A nanobody against a DUF2190 family protein

The starting design is a 123-residue nanobody that sits against its target, a DUF2190 family protein, using all three CDR loops and some framework. All structures and outcomes here are computed predictions, so real binding may differ.

Target: MRNYVQHGNIVDLTAPLAGVVSGEGFLTGDLFGVAATDASAGQKVSTYLEGVFNLPKVTGAGLIEGQKVFWDATAKKVTASDTGNTLIGHAVETAAAAAVSVAVRLAR

Starting nanobody: QVQLVESGGGLVQAGGSLRLSCAASGSDFIILGMGWYRQAPGKERELVAAITSDGRTTYADSVKGRFTISRDNAKNTVYLQMNSLKPEDTAVYYCNFELTVFFGSRSRYGSYWGKGTPVTVSS

Structure prediction before any mutation:
Amino acid sequence: MRNYVQHGNIVDLTAPLAGVVSGEGFLTGDLFGVAATDASAGQKVSTYLEGVFNLPKVTGAGLIEGQKVFWDATAKKVTASDTGNTLIGHAVETAAAAAVSVAVRLAR
Amino acid sequence: QVQLVESGGGLVQAGGSLRLSCAASGSDFIILGMGWYRQAPGKERELVAAITSDGRTTYADSVKGRFTISRDNAKNTVYLQMNSLKPEDTAVYYCNFELTVFFGSRSRYGSYWGKGTPVTVSS
């Protein structure tokens, strides 16, 4: 097979202008992933596209185990709102309205 | 929609200075980051400088100490002050904004690029 390149669970992506720190979620266009290491703006960073990660969550609304979740790139937080936000996967735990993080399984 | 307009490029002698500007206008948006890239003929586009919405800056090693990125949030404008210019700085300079654009109750995150402004540094 001559067009196979690699597994797609980790890829090198270009860090955004704000940079990223290890474990931080970020968007490259419509592609969401979690940075494996710190990277400055414009640098390539190994990025997880699969897995379960604790990510920061908007407060004020709860999430239910199995619920679709989206990424608010302005707030850099997981939200239940799909309005203008990128689908990133599903909550794998129920999170209270006051919770500041939630475990998310990354999926399309 | 969103327009990015660069200005301030041109021809300058080595050791001289230029100040680039790039203003974002059009739709309602929030700026998440601003930066300058450059591309010389036959080379890859490279980051020159970046500034975040909270004012953190990043510079390429080749320009550190000579170039300064700054912003005016009231004008949605990013600047690049280029001092002690060298012939190696000759390139097309592109501004880049990372924005969340609003249209009604909806929004969309994206990366937006200017058309480029040429800078030529002669010996």

Numbering runs sequentially along each chain, without an antibody scheme. The binder's Ala50 and Thr52, in CDR2, rest against target Leu17 and Ala18 respectively, while its Arg56 hydrogen bonds to the Ala18 backbone. Glu98 in CDR3 lies against target Pro16 and Leu17 and hydrogen bonds to the latter's backbone. Leu32 in CDR1 and Thr100 in CDR3 meet target Thr74. Further along CDR3, Arg108 forms a salt bridge with target Asp30, and Tyr109 covers target Leu27 and Ala73. Framework Leu47 touches target Ala41. This design is the first baseline, and every swap is in the binder.

T52K+R108L makes predicted binding weaker. The swaps put a long, charged lysine where threonine meets target Ala18 and remove the charge that pairs with target Asp30. The variant cannot be placed reliably on the target, and neither swap can be blamed alone.

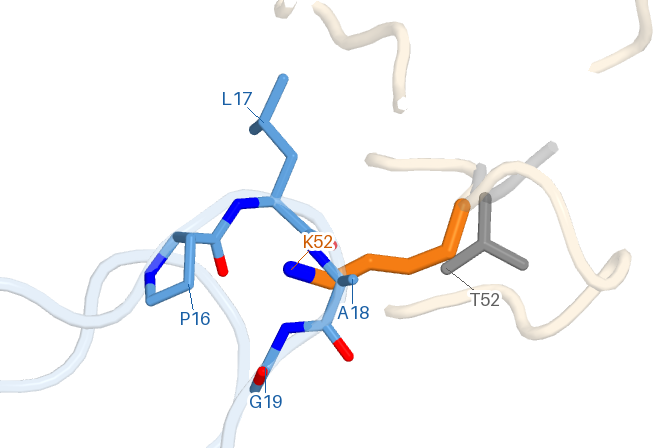
T52K near target Pro16, Leu17, Ala18 and Gly19, overlaid on the earlier pose, with the old side chain gray, the new one orange and target residues blue. The close-ups each come from a single predicted structure, whose polar contacts are dashed; some don't hold up in repeat predictions, and the text doesn't count them.

With G33P, predicted binding suffers. The binder's Gly33 only grazes target Leu17, and where the proline would sit is uncertain. Its ring restricts the backbone, which may distort CDR1.

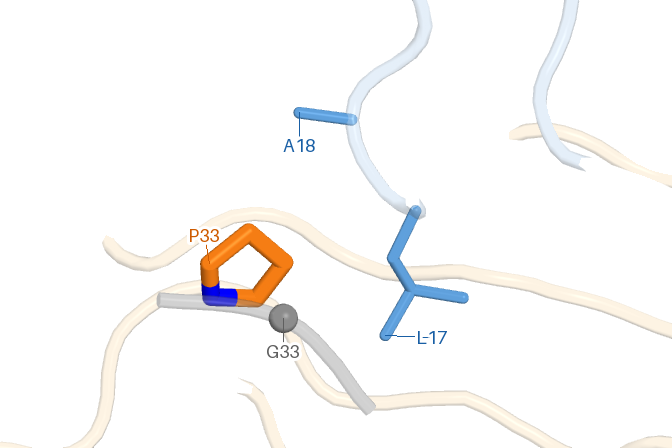
G33P beside target Leu17 and Ala18.

With Y109L, the binder is expected to grip the target worse. No dependable pose emerges, but leucine, though hydrophobic, may be too small to replace the tyrosine ring across target Leu27 and Ala73.

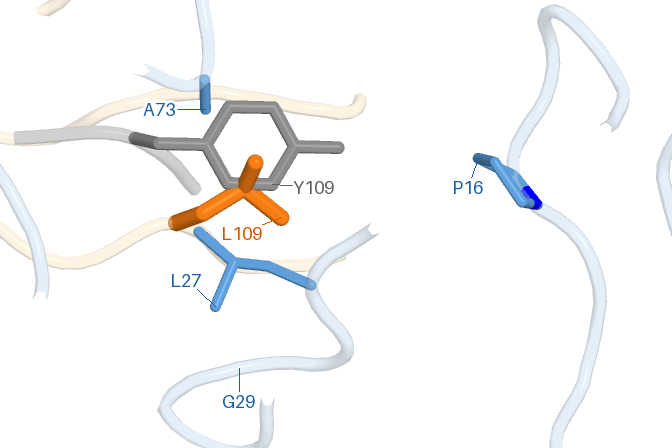
Y109L among target Pro16, Leu27, Gly29 and Ala73.

What happens to computed binding with S111D is that it goes down. The binder's Ser111 has no consistent contact with the target and the variant's placement is unresolved, so the contacts do not explain the loss.

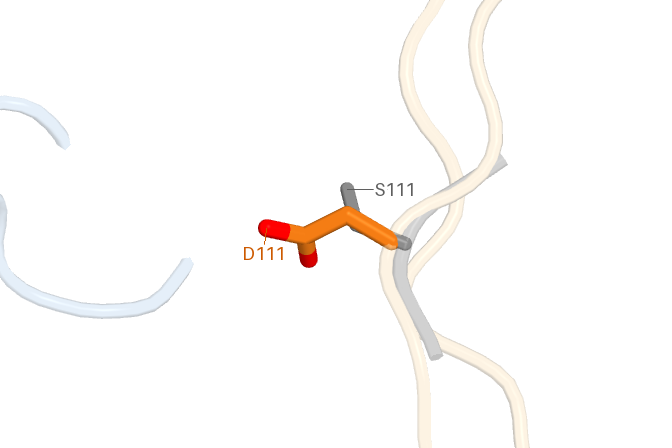
S111D, with no target residue close enough to draw.

If the binder is edited by Y109E, it is predicted to bind less strongly. The pose is again uncertain, but a carboxylate is plausibly a poor substitute for an aromatic ring against the nonpolar side chains of target Leu27 and Ala73.

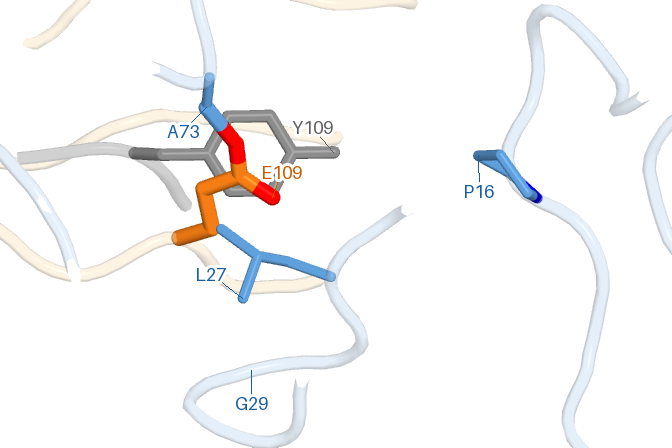
Y109E among target Pro16, Leu27, Gly29 and Ala73.

If G33S+E98L is built in, the target is expected to find the binder a looser partner. Leucine cannot make the hydrogen bond that the glutamate side chain offers the backbone of target Leu17, and serine adds a small polar group near the same residue. Either could matter, and there is no trustworthy pose to consult.

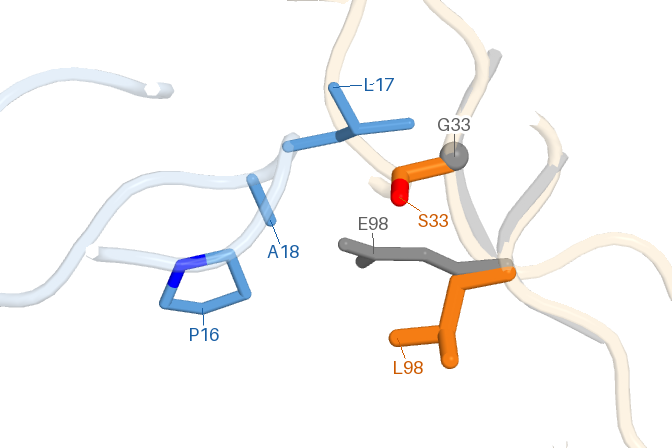
G33S+E98L overlaid on the earlier pose, near target Pro16, Leu17 and Ala18.

Y109W makes predicted binding little different. Tryptophan is tolerated where leucine and glutamate are not, suggesting that the patch at target Leu27 and Ala73 suits a broad aromatic face. That reading is tentative, since the new ring cannot be located with confidence. Tyrosine stays.

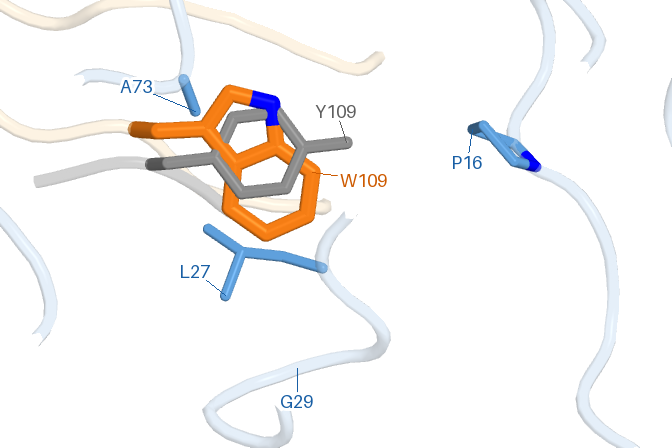
Y109W among target Pro16, Leu27, Gly29 and Ala73.

As for I30Q, modelled binding is essentially unaffected. Both isoleucine and glutamine merely brush target Thr74. Elsewhere, the salt bridge from binder Arg108 to target Asp30 disappears without evident cost, hinting that it contributes little. The swap is not kept.

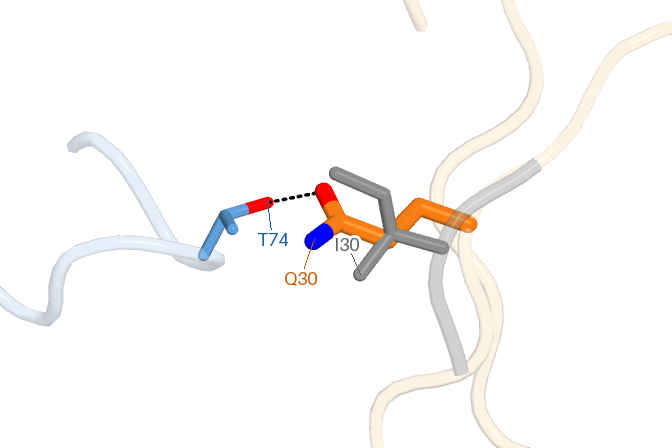
I30Q beside target Thr74.

With S105Y, the binder is predicted to grip about the same. Serine makes only glancing contact with target Thr83, and the variant's pose is too uncertain to say whether tyrosine reaches further. The starting design remains the baseline.

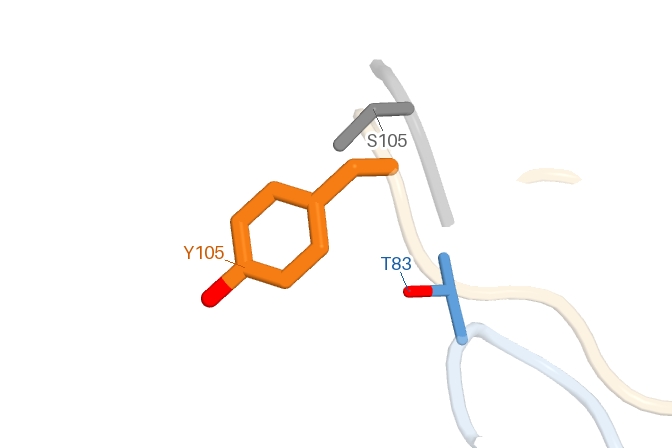
S105Y overlaid on the earlier pose, near target Thr83.

With G33D, computed binding goes up. Where glycine scarcely reaches target Leu17, aspartate lies against it. The side chain may fill a gap, though the loss with proline suggests that added bulk alone is not enough. This variant becomes the baseline.

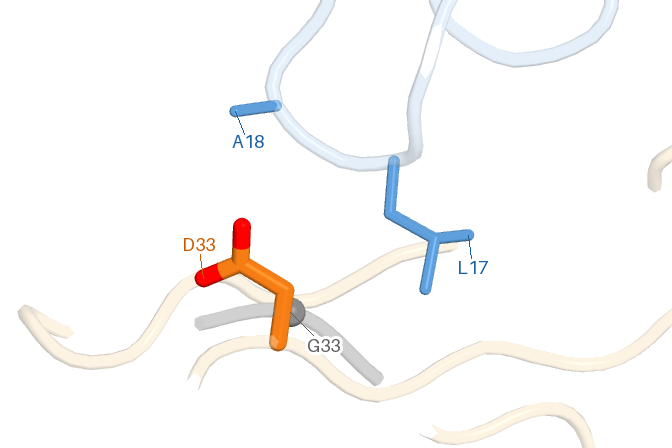
G33D beside target Leu17 and Ala18.

If this baseline is edited by L32H+T52V, it is predicted to bind far more strongly. Leucine simply leans on target Thr74, whereas histidine hydrogen bonds to it and rests against target Ala73. Valine keeps threonine's contact with target Ala18 but trades a hydroxyl for a methyl, probably a better match for alanine.

The wider interface shifts too. Binder Asp33 gains a salt bridge with target Lys76, and binder Phe102 and Tyr109 settle against target Gly84 and Gly29 respectively, while binder Arg56 loses its hydrogen bond to target Ala18. The credit cannot be divided between the swaps, and both join the baseline.

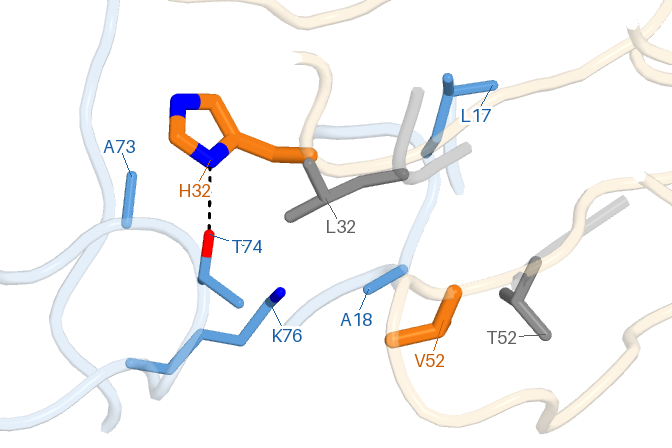
L32H+T52V with target Leu17, Ala18, Ala73, Thr74 and Lys76.

If R108H is introduced, the target is expected to find the binder a tighter partner. Arginine's salt bridge with target Asp30 gives way to a hydrogen bond and close packing from histidine, and the backbone of binder Tyr109 now hydrogen bonds to that aspartate too. The compact ring may let the loop fit more snugly, outweighing the lost charge pair. The swap is carried forward.

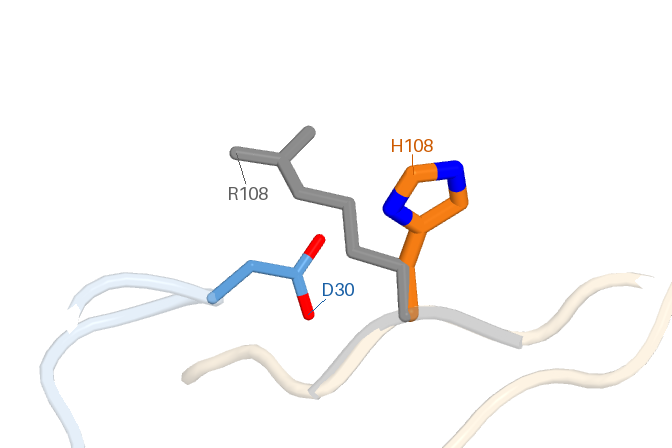
R108H beside target Asp30.

G110P makes predicted binding much weaker. Glycine skims target Gly29, while proline holds no lasting contact. Binder His32 still touches target Thr74 but loses its hydrogen bond, binder Asp33 loses its salt bridge with target Lys76, and framework Tyr37 loses the hydrogen bond it makes to the backbone of target Gly42 in the baseline. New bonds from binder Arg56 and Ser107 to the target backbone at Ala18 and Gly84 do not compensate. Proline probably reshapes CDR3 and unsettles the whole fit.

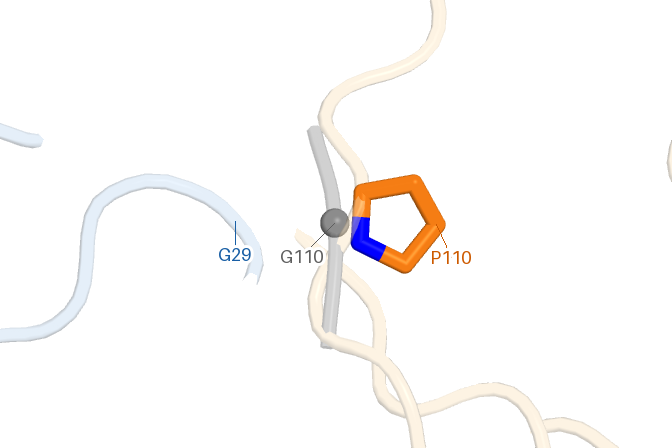
G110P beside target Gly29.

In the case of S107D, modelled binding suffers badly. Serine lightly touches target Asp30, Gly84 and Asn85, whereas aspartate presses against Gly84 and hydrogen bonds to its backbone. These added contacts do not explain the loss. One possibility is the cost of partly burying a negative charge near target Asp30 and Asp82.

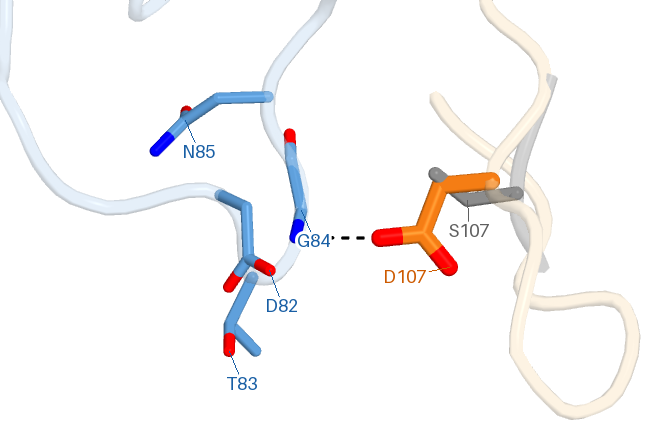
S107D with target Asp82, Thr83, Gly84 and Asn85.

With N96Y, the binder is expected to grip far worse. Tyrosine makes fuller contact with target Leu17 than asparagine does, and binder His32 adds packing and a backbone hydrogen bond at target Thr74. However, framework Tyr37 loses both its packing and its hydrogen bond at target Gly42, and framework Leu47 leaves target Ala41. The bulky ring may wedge the framework away.

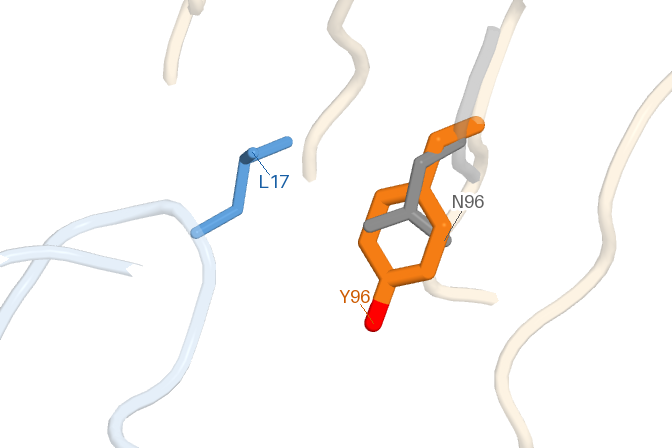
N96Y beside target Leu17.

What happens to predicted binding with S53D is that it drops sharply. Serine and aspartate alike only graze target Thr74, while the backbone of binder Tyr109 loses its hydrogen bond to target Asp30. The local contacts do not account for so large an effect.

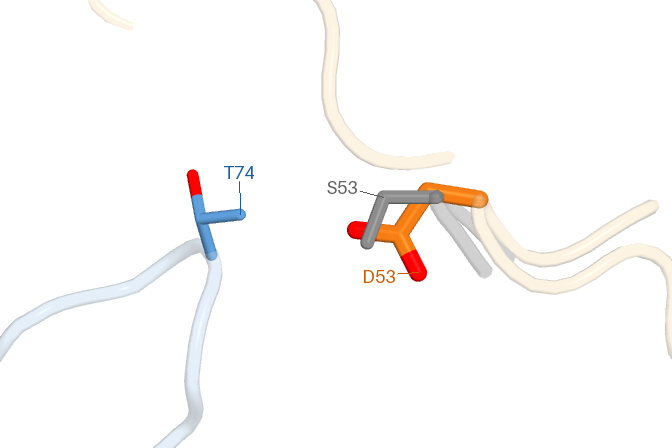
S53D beside target Thr74.

The best design overall carries L32H+G33D+T52V+R108H. Its predicted binding is far better than that of the start, and its interface is modelled with confidence.

Final nanobody: QVQLVESGGGLVQAGGSLRLSCAASGSDFIIHDMGWYRQAPGKERELVAAIVSDGRTTYADSVKGRFTISRDNAKNTVYLQMNSLKPEDTAVYYCNFELTVFFGSRSHYGSYWGKGTPVTVSS

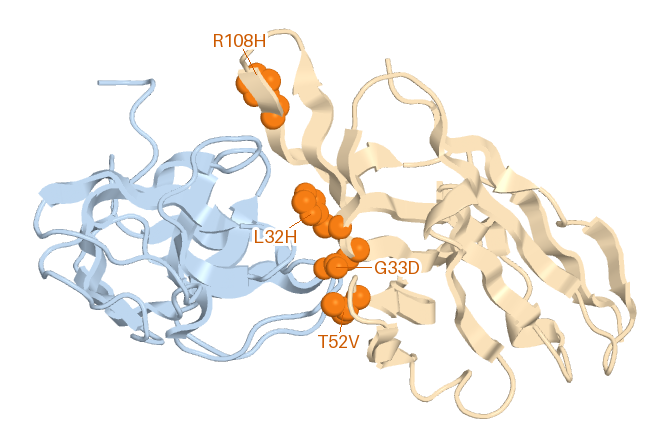
The final complex, with the target pale blue, the binder pale orange and side chains that differ from the start as orange spheres.

The predictions favor a binder that surrounds the target's Pro16 to Ala18 loop with Asp33, Tyr37, Ala50, Glu98 and a small nonpolar residue such as Val52, while its Tyr37 and Leu47 stay seated on target Gly42 and Ala41. They favor compact polar side chains with specific partners: Asp33 for target Lys76, His108 for target Asp30 and His32 for target Thr74, although His32 and Val52 are supported only as a pair. Binder position 109 does best with an aromatic ring over target Leu27 and Ala73, and Phe102 adds contact at target Gly84.

In the binder, the predictions argue against proline at 33 or 110, aspartate at 53, 107 or 111, leucine or glutamate at 109, and a bulky ring at 96. A new local contact appears worthwhile only if the rest of the interface can accommodate its size and charge.